# Fitting a minibinder to a Plasmodium PIR protein

Our target was a PIR superfamily protein from the malaria parasite Plasmodium ovale wallikeri, and the sequence used may represent just one of its domains.

Target sequence: MKRGQYNCDKIKAASKKKTNDIFIRYKTPILDNAIKIINEFKKDKDDGVHYKNLCEELNKYVKIQKRCARQEVERQGEIFKSHEWSKIVRSLYITLDTHEIKRLCYLEKDKDESTKKYILNIHEVFRNFCIEKKARLRNISDMNFEQCNDYMSWITEKKRGLQAIDPNYENIREYKEYFDIHHNCNYPWLVSNTPDVTCSQITRSRGKYTFYDTL

We began with a minibinder of 63 residues.

Starting binder sequence: MVKITKDQTELEIMDAAHELGHIIKTKIGDEEKYERTMKIIDDYDDNELDIDEVIEELNEIQK

Folding the sequences together gives this model.
Amino acid sequence: MKRGQYNCDKIKAASKKKTNDIFIRYKTPILDNAIKIINEFKKDKDDGVHYKNLCEELNKYVKIQKRCARQEVERQGEIFKSHEWSKIVRSLYITLDTHEIKRLCYLEKDKDESTKKYILNIHEVFRNFCIEKKARLRNISDMNFEQCNDYMSWITEKKRGLQAIDPNYENIREYKEYFDIHHNCNYPWLVSNTPDVTCSQITRSRGKYTFYDTL
Amino acid sequence: MVKITKDQTELEIMDAAHELGHIIKTKIGDEEKYERTMKIIDDYDDNELDIDEVIEELNEIQK
Repeated sequence: MKRGQYNCDKIKAASKKKTNDIFIRYKTPILDNAIKIINEFKKDKDDGVHYKNLCEELNKYVKIQKRCARQEVERQGEIFKSHEWSKIVRSLYITLDTHEIKRLCYLEKDKDESTKKYILNIHEVFRNFCIEKKARLRNISDMNFEQCNDYMSWITEKKRGLQAIDPNYENIREYKEYFDIHHNCNYPWLVSNTPDVTCSQITRSRGKYTFYDTL
Repeated sequence: MVKITKDQTELEIMDAAHELGHIIKTKIGDEEKYERTMKIIDDYDDNELDIDEVIEELNEIQK
């Protein structure tokens, strides 16, 4: 299933079951596809999981399936029961917990939605920074002294920008398991006082130069 | 009629909202009121109405 596309086909097929209970009828097809969405986002993780897009896609998907289920229940002359639907939402939160995204993802009427959106925005900013950092590091053997200093200035600027949106990296630290984007861009690196590179070594190098992890 | 009051839980109110829509469609046969009822439910699900507004709007439909 492509991201951003929803249809009611699996709900319509599940509506052929002989039970009127929304939980019994719809739980399995909804949870199975939610798991497929989660696994698809985790499949390509060279730059860490895009948790913001994952959580937004799951929330959108569940809203659409709720509407599909309501339409089919009403088409069959039955009453859509919110208390039965709430059991599916609870099962979805168990699924989120199993996949270690319950702290970040929100479904309908989540009391922590604003906080979760805030953490997801910080994560997106950090992930985008890590992607750019990896791209710049690909060219490390070709950097002259001025380019190396520009890189280190860029790092300083980006760390200051992250501090502005997350003072003292408080939220990044609290959620640090999600901020391990790649081996050169993670929480230990972020709080390290050791520079990525010493630019004077590039000017004195007689051959190639290799960056080390910032542990 | 369907009881929709502030003394009910959110789930009880939303169950009552769906019951109201069912009655309007199947027993009264008023498609315009049915669509208004379903829009109120949709607006609540989309956080465009709070529960107090839902109670007010649905009771207005029942007049």

The site on the target included the helical residues K66, R67, R70 and E74, a loop running from G77 to K81, and then S82, H83 and S86, back in helix. K109, in another loop, and the helical E113 completed it. The binder's first helix lay against the stretch from G77 to S86 and also reached R70, while its second helix and the following loop faced K66, R67, R70 and K109.

Every structure here was computed, and so was every verdict on whether binding rose, fell or held; nothing was measured. In each round, a script made substitutions in the best design so far, which we will call the current lead.

## Round 1: Position 38

We started in the binder's second helix, with M to R at position 38. The methionine had rested against the target's R70.

Predicted affinity increased, and this variant became the current lead. The new arginine sat near R70, one positive charge beside another, so the contacts did not explain the gain. Possibly a long polar side chain suited this charged surface, which also offered the acidic E74.

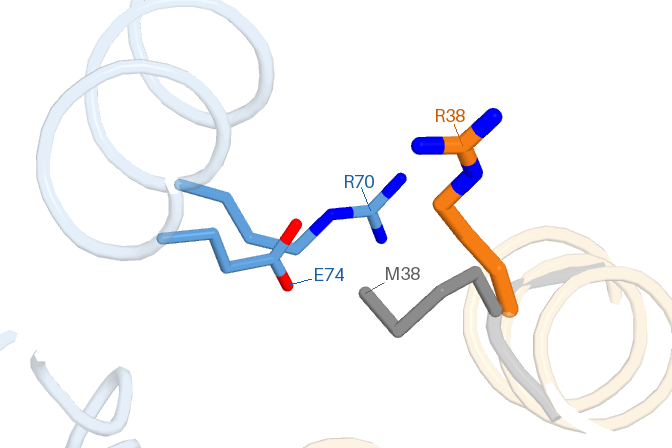
M to R at binder position 38 beside target R70 and E74, with the old side chain in gray, the new one in orange and target residues in blue. The close-ups each come from a single predicted structure, whose polar contacts are dashed; a bond that most other predictions lack is treated as absent in the text.

## Round 2: Positions 11 and 12

Next came two substitutions in the first helix, L to D at position 11 and E to D at position 12. The leucine had leaned on the target's S82, H83 and S86, while the glutamate had no lasting contact.

Predicted binding was stronger, and both were carried forward. Binder D11 hydrogen-bonded to S82 and S86 while staying against S82 and H83, and binder D12 hydrogen-bonded to H83. Elsewhere, the binder's D15 settled against target K81 and S82, and its D45 gained a salt bridge to R70. Serines and histidine offer hydrogen bonds that leucine's side chain cannot accept, so short carboxylates probably matched this patch better, though the round could not divide the credit.

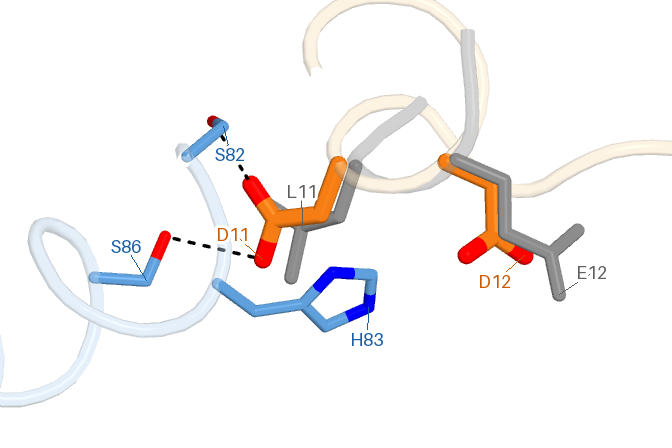
L to D at binder position 11 and E to D at position 12, with target S82, H83 and S86.

## Round 3: Positions 44 and 47

At the end of the second helix we had Y to R at position 44, and in the next loop, N to R at position 47. The tyrosine had lain against the target's K109 and made a backbone hydrogen bond to it. The asparagine had hydrogen-bonded to the same lysine.

The pair underperformed in silico and was dropped. Binder R44 held no consistent contact, and R47 only grazed target E108 and K109. New salt bridges, from binder D11 to K109 and binder R38 to E74, did not make up the difference. Replacing a lysine's partners with positive side chains plausibly cost both packing and hydrogen bonding.

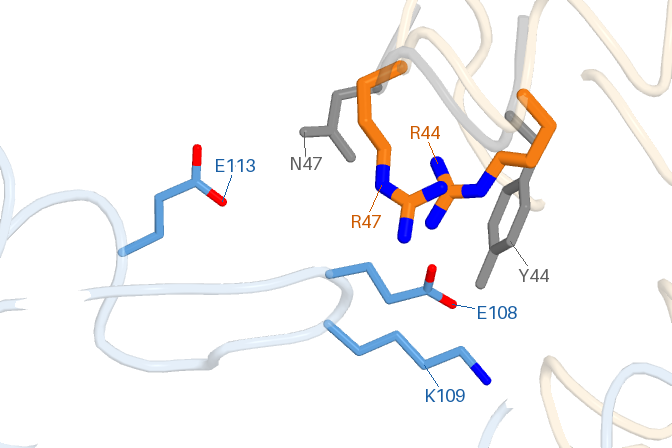
Y to R at binder position 44 and N to R at position 47, with target E108, K109 and E113.

## Round 4: Positions 10 and 18

Back in the first helix, the substitutions were E to D at position 10 and H to F at position 18. The glutamate had no regular partner on the target, and the histidine had sat against target R70 and F80.

Together they were predicted to be helpful, giving us a new current lead. Binder D10 stayed out of contact, F18 kept the histidine's neighbors, and the binder's R38 formed a salt bridge with E74. A phenyl ring can lie well against both an aromatic ring and an arginine, which made position 18 the likelier contributor, although that substitution was never tested alone.

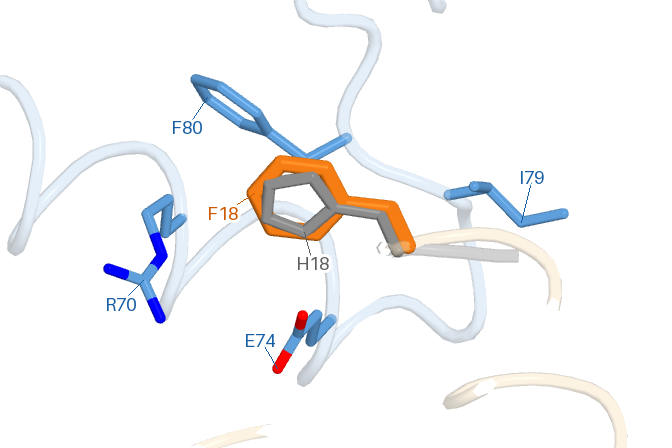
H to F at binder position 18, with target R70, E74, I79 and F80.

## Round 5: Positions 15 and 38

This round combined D to N at position 15 with R to L at position 38. The aspartate had touched target K81 and S82, and hydrogen-bonded to the backbone of S82 and H83 as well as to the H83 side chain. The arginine had bridged to E74, close to R70.

Predicted affinity decreased sharply, so we kept the current lead. Binder N15 retained only the backbone bond to S82, and L38 merely brushed R70. The binder's D11 and D12 also lost their hydrogen bonds to S82 and H83. The charged aspartate may have been organizing that whole network, but the simultaneous change at position 38 left the blame uncertain.

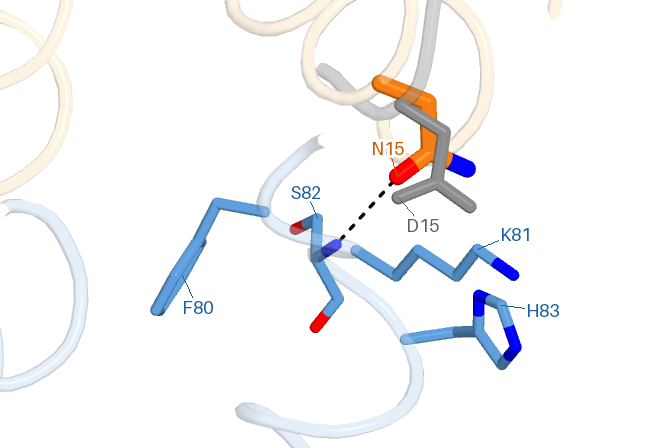
D to N at binder position 15, with target F80, K81, S82 and H83.

## Round 6: Positions 18 and 45

Then came F to W at position 18, along with D to Y at position 45 in the second helix. The phenylalanine had nestled against target R70 and F80, and the aspartate had formed salt bridges with K66 and R70.

Predicted binding was much weaker, and neither was kept. This binder could not be placed reliably on the target, leaving no new contacts to read. Tryptophan may have been too bulky, tyrosine's lack of charge may have cost the salt bridges, or both.

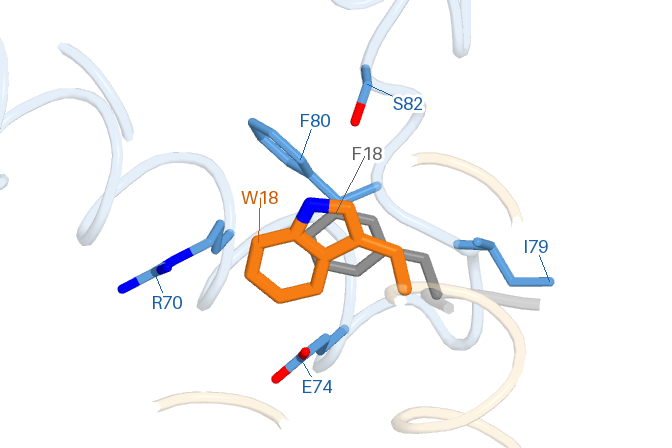
F to W at binder position 18, with target R70, E74, I79, F80 and S82.

## Round 7: Position 42

Here we had one substitution in the second helix, D to K at position 42. The aspartate had lain against the target's R67 and formed salt bridges with R67 and R70.

It was predicted to be very harmful and was discarded. Again the computed arrangement of the complex was uncertain. Because this substitution stood alone, the inference was more direct: a lysine facing two arginines would turn attraction into repulsion.

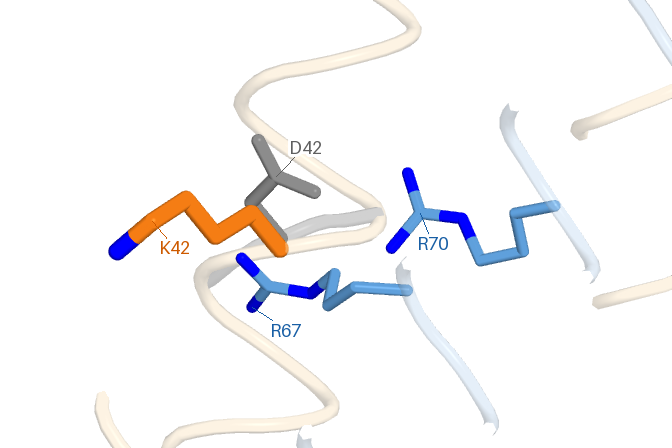
D to K at binder position 42, with the variant laid onto the earlier design's pose beside target R67 and R70.

## Round 8: Position 22

Farther along the first helix, we tried H to M at position 22. The histidine had rested on I79 in the target's loop.

The variant underperformed badly in silico, and the histidine stayed. Methionine still touched I79, so the local contact offered little explanation. However, binder D11 lost its hydrogen bond to S82, and binder D15 no longer lay against K81 and S82. Perhaps exchanging a compact ring for a flexible chain altered how the whole helix sat.

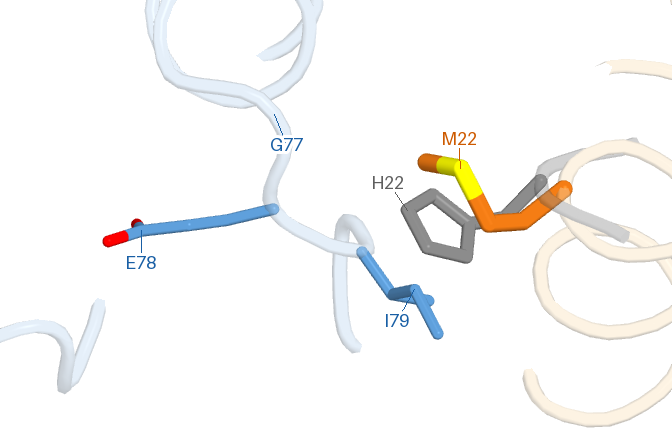
H to M at binder position 22, with target G77, E78 and I79.

## Round 9: Position 38

We returned to the second helix for R to K at position 38. The arginine had been near the target's R70 and paired with its E74.

Predicted affinity was essentially unchanged, and the current lead kept its arginine. The lysine made only glancing contact with R70 and E74. That suggested the salt bridge was dispensable, at least when a long, positive side chain remained.

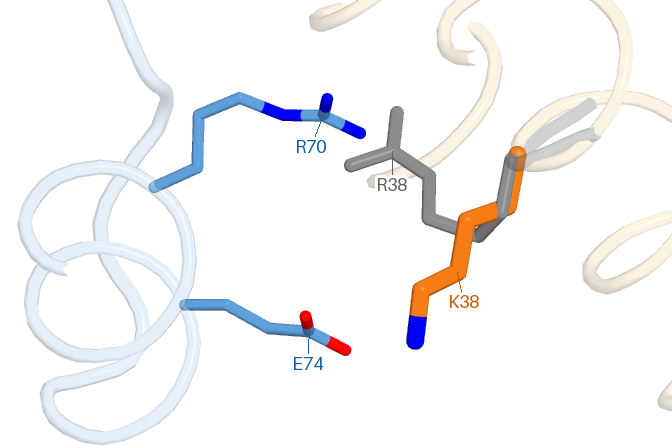
R to K at binder position 38, with target R70 and E74.

## Round 10: Positions 41 and 44

Both substitutions here were in the second helix, I to V at position 41 and Y to M at position 44. The isoleucine had just skimmed target R70, and the tyrosine had engaged K109 through packing and a backbone hydrogen bond.

Predicted affinity fell steeply, and we set the pair aside. Binder V41 did sit against R70, but M44 found no stable partner, and binder N47 lost its hydrogen bond to K109. The binder's D12 and D15 also lost packing against H83 and K81, respectively. As in round 3, the tyrosine ring may have been needed to support the lysine, though the valine could not be cleared.

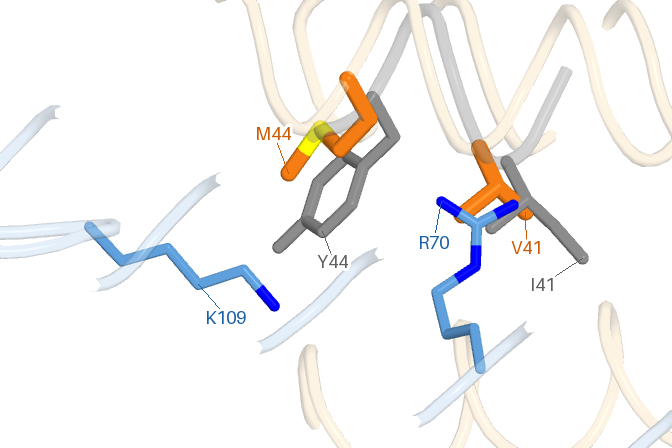
I to V at binder position 41 and Y to M at position 44, with target R70 and K109.

## Round 11: Position 42

Next was D to E at position 42, where the aspartate had been bridging the target's R67 and R70.

Predicted binding was weaker, so the aspartate remained. The glutamate made neither salt bridge and scarcely reached R70, and the binder's R38 lost its bridge to E74. Taken with round 7, this suggested that negative charge was not enough. One extra methylene apparently put the carboxylate in the wrong place.

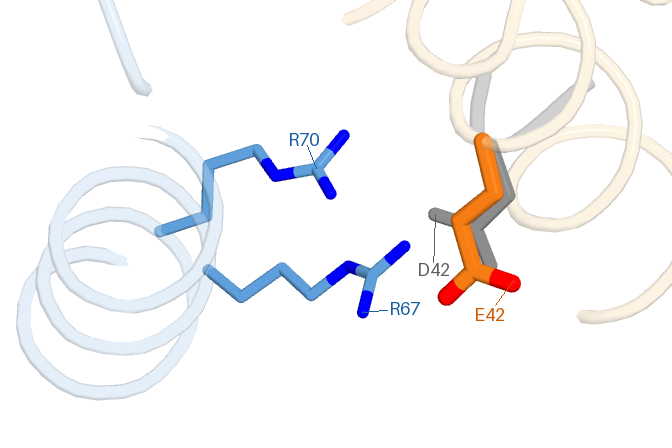
D to E at binder position 42, with target R67 and R70.

## Round 12: Positions 12 and 38

This round paired D to E at position 12 with R to K at position 38. The aspartate had touched and hydrogen-bonded to target H83, while the arginine had bridged to E74 beside R70.

The combination was predicted to be harmless, but it brought no gain and was not adopted. Binder E12 fell out of regular contact, K38 again only brushed R70 and E74, and binder D15 picked up packing against H83. Since lysine alone had been neutral, the hydrogen bond from position 12 looked optional. By inference, position 11 had probably mattered more in round 2.

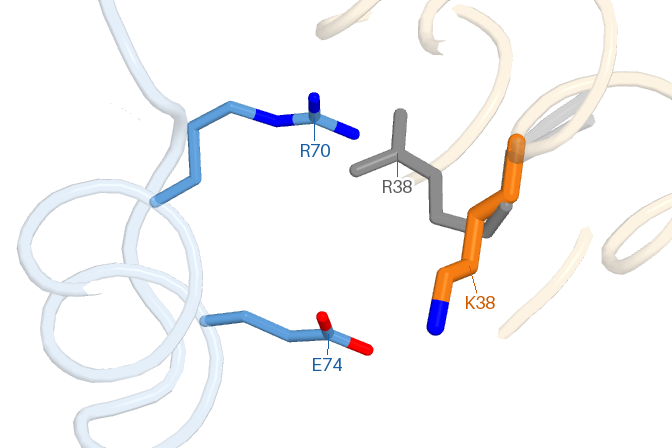
R to K at binder position 38, with target R70 and E74.

## Round 13: Position 19

In the first helix we then had E to Q at position 19. The glutamate had made only faint contact with the target's I79.

In silico, the variant performed about as well as the current lead, which we retained. Glutamine touched I79 just as lightly. With no charged partner evident at this edge of the interface, the negative charge seemed to contribute little.

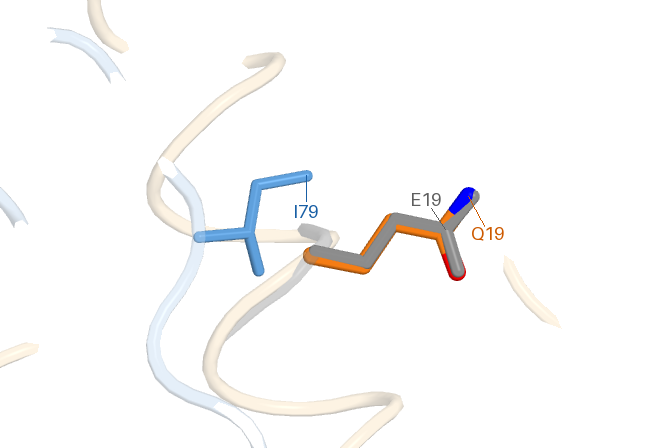
E to Q at binder position 19, with target I79.

## Round 14: Positions 38 and 44

Here the substitutions were R to H at position 38 and Y to D at position 44. The arginine had paired with target E74 near R70, and the tyrosine had lain along K109, hydrogen-bonding through the backbone.

The pair was predicted to be strongly harmful and was not carried forward. Yet the new contacts looked attractive: binder H38 hydrogen-bonded to R70 and E74, and D44 formed a salt bridge with K109. Meanwhile, binder N47 lost its bond to K109, and binder D42 lost its packing against R67. Exposed polar contacts must compete with water and may not have repaid these losses, but we could not say which substitution cost more.

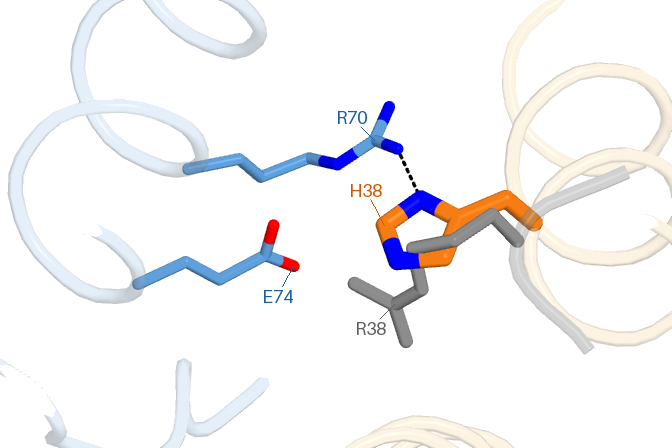
R to H at binder position 38, with target R70 and E74.

## Round 15: Position 18

We came back to the first helix with F to L at position 18. The phenylalanine had contacted both R70 and F80 on the target.

Predicted affinity decreased by a wide margin, and phenylalanine stayed. Leucine still touched F80 but no longer R70. Greasiness alone was apparently insufficient, since both histidine and phenylalanine, with their flat rings, had spanned the two residues.

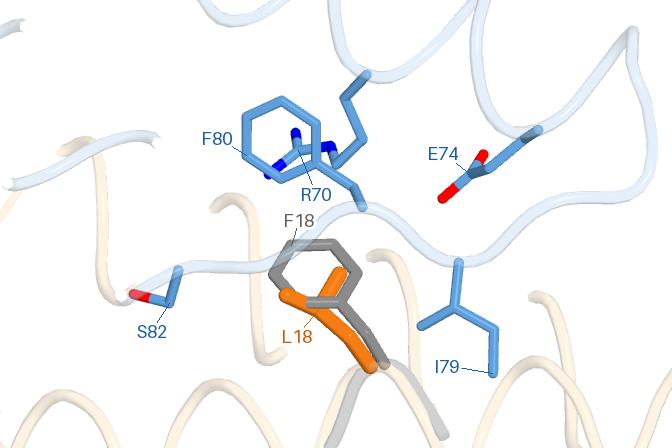
F to L at binder position 18, with target R70, E74, I79, F80 and S82.

## The resulting design

The best design overall was the one from round 4. It carried E to D at position 10, L to D at position 11, E to D at position 12, H to F at position 18 and M to R at position 38. Its predicted binding was far stronger than that of the starting binder, and its interface was modelled with confidence.

Final binder sequence: MVKITKDQTDDDIMDAAFELGHIIKTKIGDEEKYERTRKIIDDYDDNELDIDEVIEELNEIQK

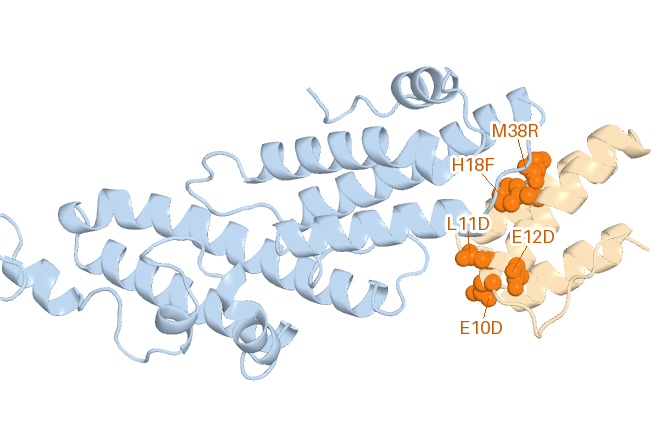
The whole final complex, with the target in pale blue, the binder in pale orange and the side chains that differ from the start as orange spheres.

## What this target wants

On the binder's first helix, the predictions favored aspartates at positions 11 and 15, hydrogen-bonding to the target's patch of S82, H83 and S86, although neither was tested in isolation. They favored phenylalanine at position 18, spanning target R70 and F80, and histidine at position 22, against I79. Position 12 accepted either acidic residue, and position 19 accepted glutamate or glutamine.

On the second helix, they favored acidic side chains facing the target's K66, R67 and R70, most clearly the short aspartate at position 42. Binder D45 and D46 added salt bridges there, and binder Y34 hydrogen-bonded to E74, but their individual worth was not established. Arginine and lysine served about equally at position 38. Binder Y44 and N47 held target K109, and every variant lacking that tyrosine fared worse, though each also carried another substitution.

The predictions argued most directly against reversing the charge or lengthening the side chain at position 42, and against trading the rings at positions 18 and 22 for leucine and methionine, respectively. They also cautioned against crowding target K109 with arginines. Overall, they favored short acids placed precisely among the target's polar and basic residues, with rings to lie against R70, I79, F80 and K109.